Design review of a minibinder against a bacterial AMP-binding enzyme C-terminal domain-containing protein

Target sequence: MIISGGENVYCAEVENALASHAEILDAAVYGRADEKWGEVPVAAVVLRPGSTLDLDALRTFLDAHLARFKQPKAVVVLDVLPRNAGGKVIKSILRDRDPGSC

Starting binder: SREIERIYKRYAEIGYALAESLRSRVRRYGFRKDKRISGIIADLFLALTRLQRQIKRGASERELRRTLSRVVRLLARAYSRYRRLVREKRSQ

Predicted structure:
């Protein structure tokens, strides 16, 4: 769970919406510290080969699926999401390598 | 082939066991703040994830060997850094 601007944002809800996108092969949502919002959702995505996806395009897609405050404020495109032996995404690795983190 | 798949599944299992053990030791010793070992461990889990995906989709042995070679190199670098950090801690 992420608390963004005083609102609860549940990563699983956002991840489920991302999973419905035709170009997204894998997705995880993690929190990034933010001075304005306290914490913001970031979407880490693996895309189909040859596909691109910027934040504006993602938000246009998500407008049909999620309230605006739940939508990621950044998108990070990766070739693979780091998973443990049990198949779960290791979100601490995503946070530690976040390009928008200071 | 099924034999290649079985062999590389075993290598992936061993790689994960070693990576998980190392990650646990890094946490216990408080070394997570060291950016070098944290970066190597991150790359290690990414490489293991790639290896597992390659195995599942039936990738060629050439592709599997390349990814496994990277896993092995990352393990060696991670253990080397870990041992250095342990030595430095003991000298304090």
């Amino acid at each position: 769970m992420i608390i963004s601007g005083g609102e609860n944002v549940y990563c699983a809800e956002v991840e489920n919406a991302l999973a419905s996108h035709a170009e997204i092969l894998d997705a995880a949502v993690y929190g990034r510290a933010d001075e304005k919002w306290g914490e913001v959702p970031v979407a880490a995505v693996v895309l189909r080969p040859g596909s691109t996806l910027d934040l504006d395009a993602l938000r246009t897609f998500l407008d049909a699926h999620l309230a605006r405050f739940k939508q990621p404020k950044a998108v990070v495109v990766l070739d693979v999401l780091p998973r443990n032996a049990g198949g779960k995404v290791i979100k601490s690795i995503l946070r530690d390598r976040d390009p928008g983190s200071c | 082939s099924r034999e290649i798949e079985r062999i590389y599944k075993r290598y992936a299992e061993i790689g994960y066991a070693l990576a998980e053990s190392l990650r646990s030791r890094v946490r216990r010793y408080g070394f997570r703040k060291d950016k070098r070992i944290s970066g190597i461990i991150a790359d290690l889990f990414l490489a293991l994830t790639r290896l597992q995906r390659q195995i599942k989709r039936g990738a060629s042995e050439r592709e599997l060997r390349r990814t496994l070679s990277r896993v092995v190199r990352l393990l060696a670098r991670a253990y080397s850094r870990y041992r250095r950090l342990v030595r430095e801690k003991r000298s304090q």

All structures and binding effects here are predictions from modelled interfaces, not measurements.

1. Assuming the binder acquires glutamine in place of Arg53 and phenylalanine in place of Leu64, the complex is predicted to be more stable. Arg53, in helix 2, forms a salt bridge with target Asp26 but sits near target Arg83; Gln53 only grazes target Val80. Relieving that charge repulsion may help, though position 64 also changes, making no steady contact either way. This candidate becomes the reference.

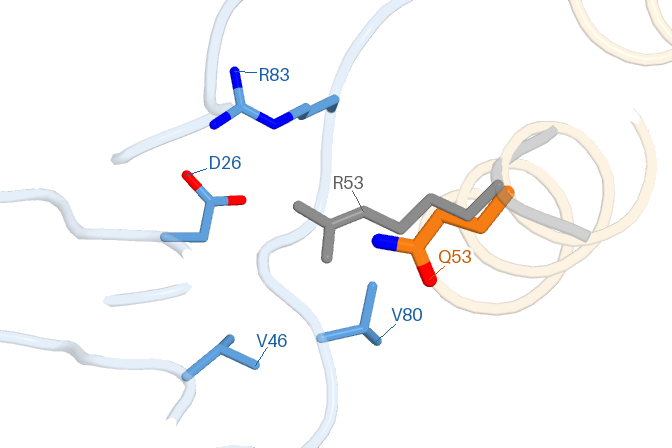
Glutamine in place of Arg53 near target Asp26, Val80 and Arg83, with the old side chain gray, the new one orange and target residues blue. These views use one predicted model apiece and draw its polar contacts as dashes; the text counts only contacts that most of the models share.

2. With tyrosine in place of Arg23, the binder is expected to bind less tightly. This helix 1 position goes from brushing target Ile90 and Ser92 to hydrogen bonding with Ser92 and packing against Ile93. Binder Glu20 gains a backbone hydrogen bond to target Ala85, while binder Ala42 loses Ile93. These contacts do not readily explain the decline.

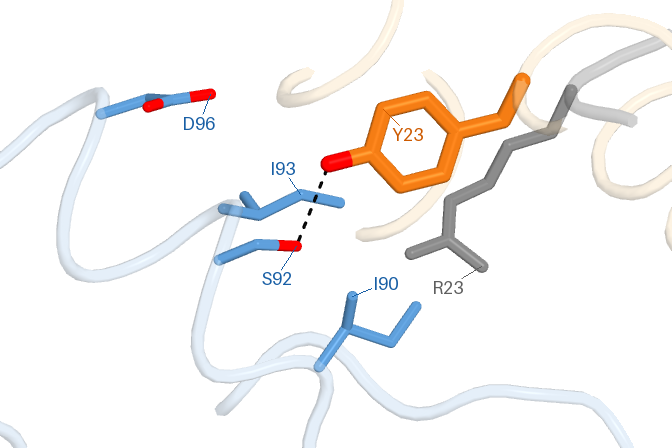
Tyrosine in place of Arg23, with target Ile90, Ser92, Ile93 and Asp96.

3. In simulations, the candidate with aspartate in place of Tyr16, valine in place of Arg23 and tyrosine in place of Arg50 is predicted to bind far less favorably than the reference. No reliable pose emerges. In the reference, Tyr16 of helix 1 lies against target Asn84 and Ala85 and hydrogen bonds to the Arg83 backbone. Losing that ring is a plausible cause, but the mutations cannot be separated.

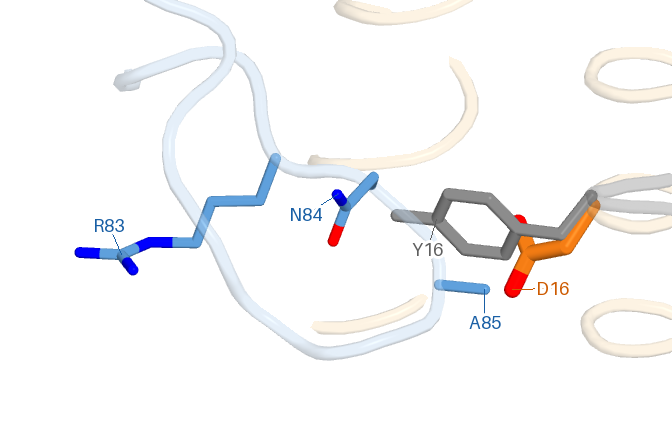
Aspartate in place of Tyr16, overlaid on the reference pose, with target Arg83, Asn84 and Ala85.

4. Given phenylalanine in place of Tyr16 and arginine in place of both Glu20 and Ala42, the predicted complex is far less stable. Its arrangement is uncertain. Binder Ala42 had nestled against target Ile93 and Arg97, so an arginine there may bring crowding and repulsion, although no mutation is isolated.

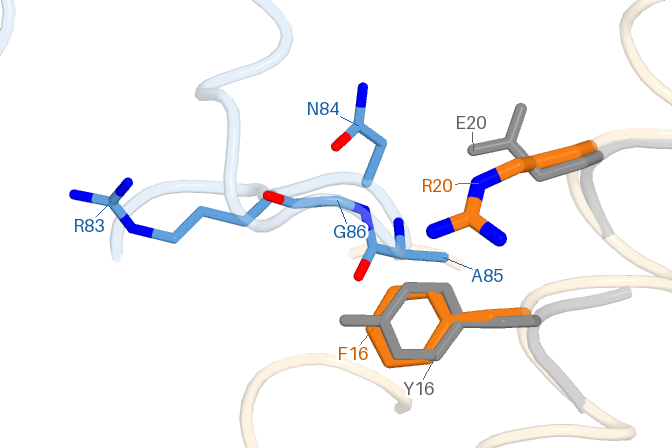
Phenylalanine in place of Tyr16 and arginine in place of Glu20, overlaid on the reference pose, with target Arg83 to Gly86.

5. With phenylalanine in place of Tyr16 and tyrosine in place of Arg23, weaker binding is expected. Phe16 keeps the packing but lacks the hydroxyl to bond with target Arg83. Tyr23 behaves as before, and binder Ala42, Asp43 and Arg50 lose contacts with target Ile93, Arg97 and Val80, respectively. Tyr23 alone already fares worse, so Phe16 need not be responsible.

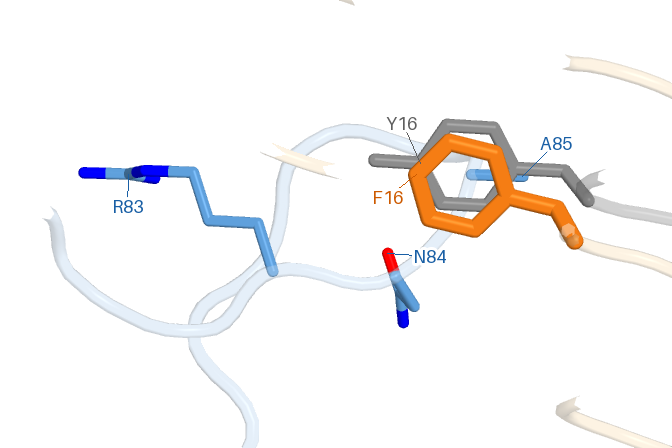
Phenylalanine in place of Tyr16, with target Arg83, Asn84 and Ala85.

6. In simulations, the candidate with tyrosine in place of Arg23, histidine in place of Arg32 and alanine in place of Ser38 is predicted to bind more favorably than the reference. Loop residue 32 and helix 2 residue 38, previously without steady contacts, now rest against target Asp96. Tyr23 adds a hydrogen bond to Asp96 to its Ser92 and Ile93 contacts. Binder Arg27 forms a salt bridge with Asp96 and binder Thr49 bonds to the target's Leu81 backbone, while the Ala42 contact with Ile93 and the Asp43 bridge to Arg97 disappear. Tyr23 seems to need one or both companions. All three carry forward in the new reference.

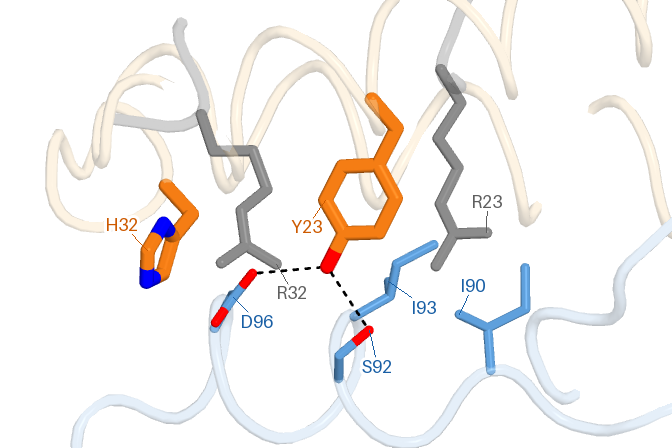
Tyrosine in place of Arg23 and histidine in place of Arg32, with target Ile90, Ser92, Ile93 and Asp96.

7. Assuming the binder acquires arginine in place of His32 and serine in place of Thr49, the modelled complex is far less stable. Ser49 keeps threonine's contacts with target Val80, Leu81 and Arg83. Arg32 forms a salt bridge with target Asp96 and binder Asp43 regains its own, but binder Tyr23, Arg27 and Ala38 all lose Asp96. Disruption of that cluster may matter, as may the missing threonine methyl.

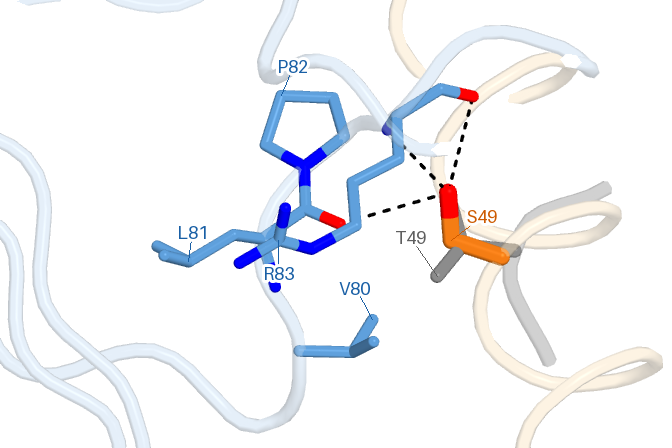
Serine in place of Thr49, with target Val80, Leu81, Pro82 and Arg83.

8. With alanine in place of Tyr16 and tyrosine in place of His32, the binder is expected to bind far less tightly. Tyr32 still leans on target Asp96, whereas Ala16 has no lasting contact with the target's Arg83 to Ala85 loop. The missing ring is the likelier cause.

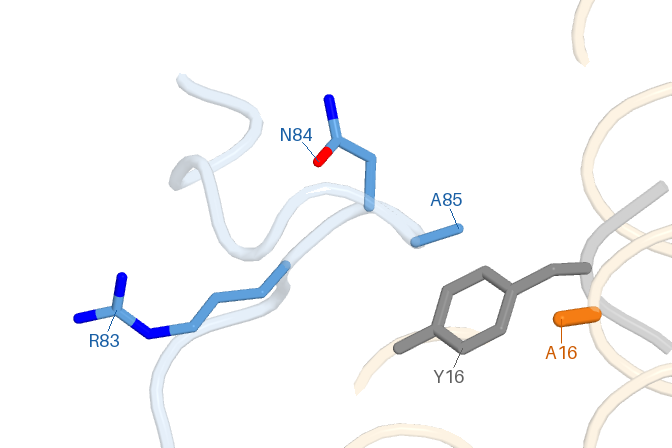
Alanine in place of Tyr16, with target Arg83, Asn84 and Ala85.

9. In simulations, the candidate with only phenylalanine in place of Tyr16 is predicted to bind about as favorably as the reference. The hydrogen bond to target Arg83 goes, but packing against Asn84 and Ala85 remains, suggesting that the ring matters more than its hydroxyl. The reference keeps Tyr16.

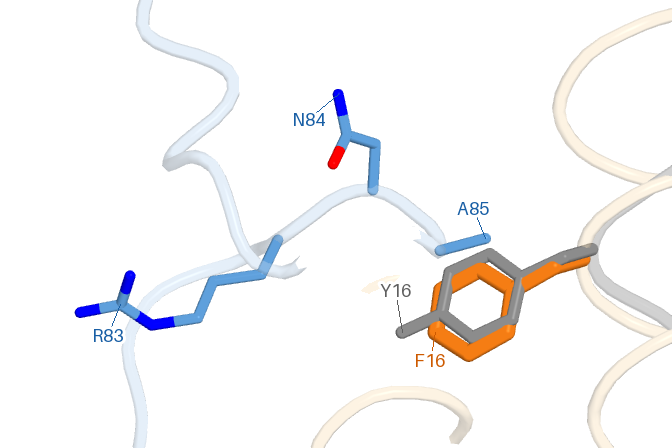
Phenylalanine in place of Tyr16, beside target Arg83, Asn84 and Ala85.

10. Given phenylalanine in place of Arg27 and tyrosine in place of Ala42, the complex is predicted to be less stable. Phe27, in helix 1, gives up the salt bridge to target Asp96. Tyr42 reaches target Pro82 and Ile93 as well as Arg97, but binder Thr49 loses target Val80 and Leu81. The bulkier residue may shift helix 2, though either mutation could be responsible.

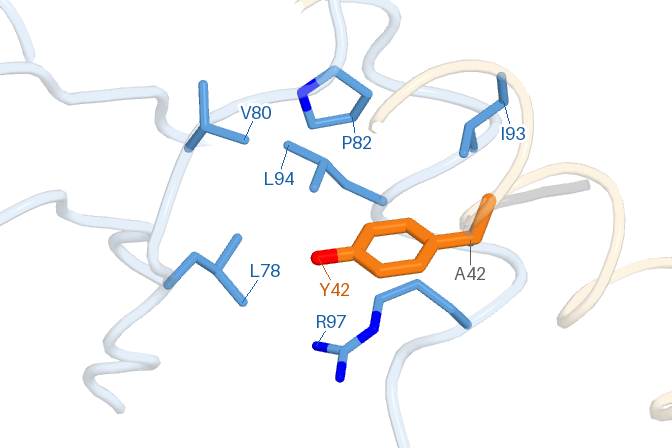
Tyrosine in place of Ala42, with target residues including Pro82, Ile93 and Arg97.

11. With glutamate in place of Tyr16, arginine in place of Tyr23 and alanine in place of Gln52, far weaker binding is expected. The model settles on no dependable pose. Gln52 had only skimmed target Ala85, so removing the two rings that cover target Asn84, Ala85 and Ile93 is the more probable cause.

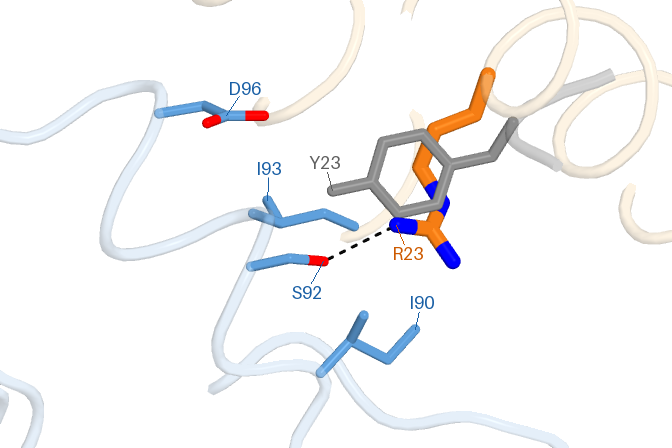
Arginine in place of Tyr23, overlaid on the reference pose, with target Ile90, Ser92, Ile93 and Asp96.

12. In simulations, the candidate with methionine in place of Leu46 is predicted to bind more favorably than the reference. This helix 2 residue keeps target Val80 and Pro82 and now reaches Leu78 in a strand. Binder Phe45 gains Pro82, while binder Arg50 loosens from Val80. The longer, flexible side chain probably fits this hydrophobic patch better. This becomes the reference.

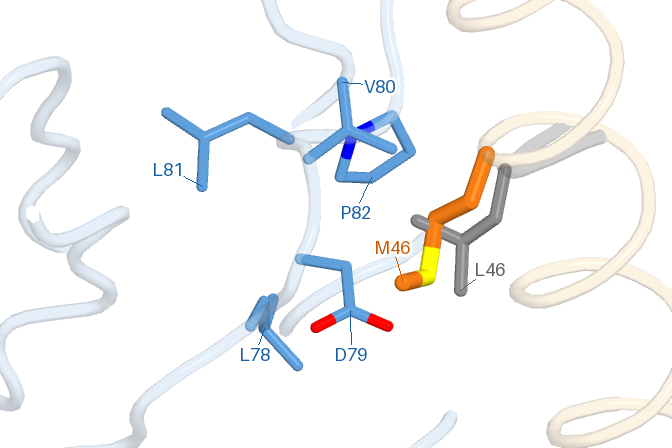
Methionine in place of Leu46, with target Leu78 to Pro82.

13. Assuming the binder acquires methionine in place of Arg27, the modelled complex is about as stable as before. Met27 makes only glancing contact with target Asp96, and binder Tyr23 loses its hydrogen bond to that residue. Both polar links appear dispensable here, perhaps because water competes for them. Arg27 stays.

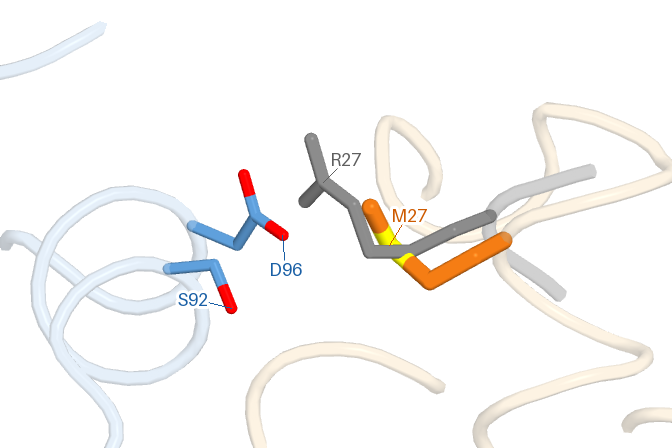
Methionine in place of Arg27, with target Ser92 and Asp96.

14. With isoleucine in place of Tyr23, arginine in place of Lys35 and glutamate in place of Arg50, the binder is expected to bind far less tightly. No pose is trustworthy. Isoleucine cannot make tyrosine's side-chain hydrogen bonds, Arg35 may disturb lysine's bond to the target's Asp98 backbone, and Glu50 may repel target Asp79. Their shares are unknown.

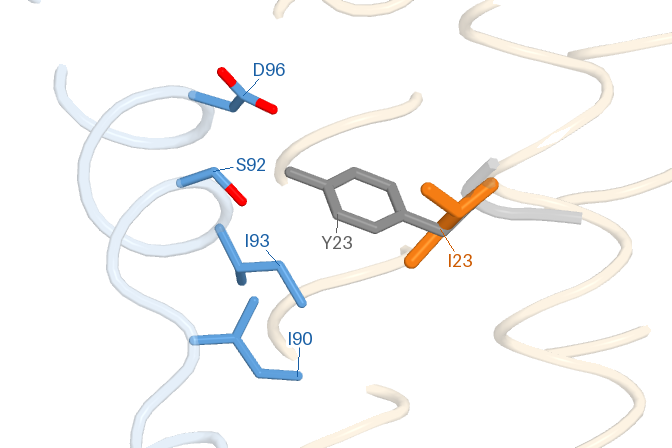
Isoleucine in place of Tyr23, overlaid on the reference pose, with target Ile90, Ser92, Ile93 and Asp96.

15. In simulations, the candidate with tyrosine in place of Phe45 is predicted to bind about as favorably as the reference. Either ring packs from helix 2 against target Pro82, Ile90 and Ile93, and the hydroxyl finds no partner. Phe45 stays.

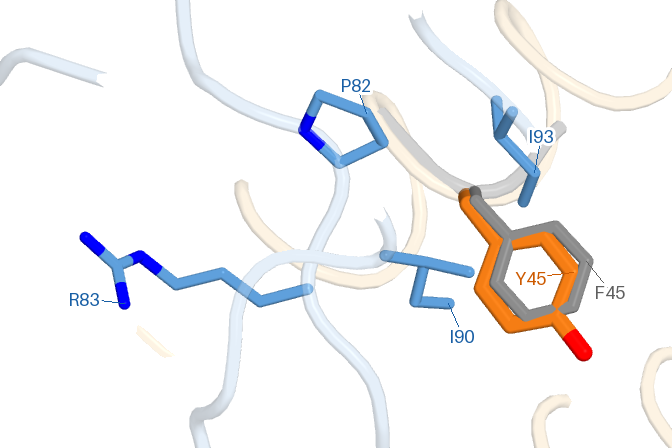
Tyrosine in place of Phe45, with target Pro82, Arg83, Ile90 and Ile93.

16. Given tyrosine in place of Met46, the predicted complex is far less stable. Tyr46 retains target Val80 and Pro82 but misses Leu78, and binder Ala38, Ile41 and Phe45 lose target Asp96, Ile93 and Pro82, respectively. The rigid ring may prop helix 2 away from the surface.

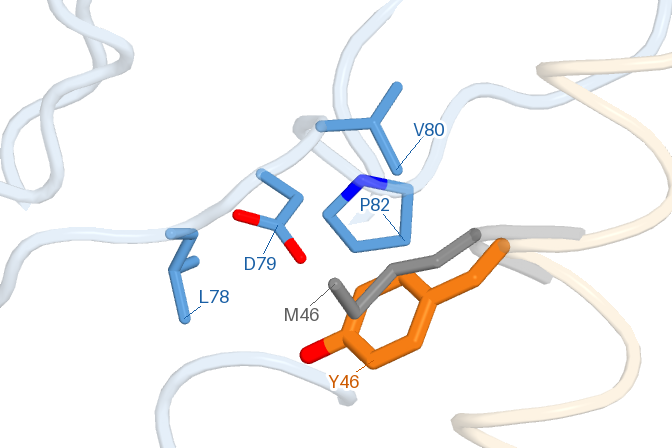
Tyrosine in place of Met46, with target Leu78, Asp79, Val80 and Pro82.

17. With arginine in place of Met46, far weaker binding is expected. The binder adopts a different pose, where Arg46 merely brushes target Glu13 and His65. The original hydrophobic patch probably cannot accommodate a charge.

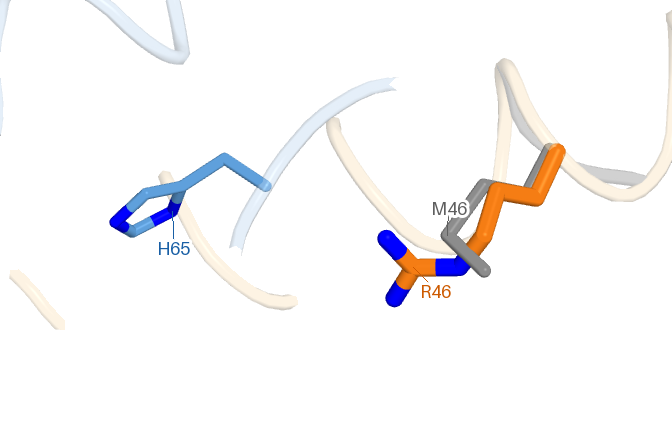
Arginine in place of Met46 near target His65, with the previous binder overlaid on the new pose.

The best design is candidate 12, carrying Tyr23, His32, Ala38, Met46, Gln53 and Phe64. Its interface is modelled with confidence, and it is predicted to bind far better than the starting binder.

Final binder: SREIERIYKRYAEIGYALAESLYSRVRRYGFHKDKRIAGIIADLFMALTRLQQQIKRGASEREFRRTLSRVVRLLARAYSRYRRLVREKRSQ

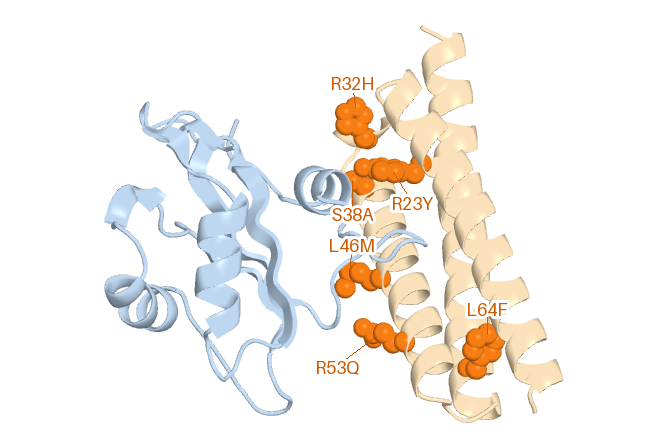
The final complex, with the target pale blue, the binder pale orange and side chains that differ from the start as orange spheres.

The predictions favor a flexible hydrophobic residue at binder position 46, against target Leu78, Val80 and Pro82, with methionine ahead of leucine. They accept phenylalanine or tyrosine at 45, over target Pro82, Ile90 and Ile93, and at 16, over target Asn84 and Ala85. Binder Thr49, which bonds to the target's Leu81 and Arg83 backbone, is best retained, though never tested alone. Around target Ile93 and Asp96, they favor binder Tyr23 together with His32 and Ala38, while the Arg27 salt bridge is optional.

They disfavor tyrosine or arginine at binder position 46, and Tyr23 without its companions. On the weaker evidence of combined mutations, they also discourage small or acidic residues at 16, bulk at 42 and a positive charge at 53, beside target Arg83.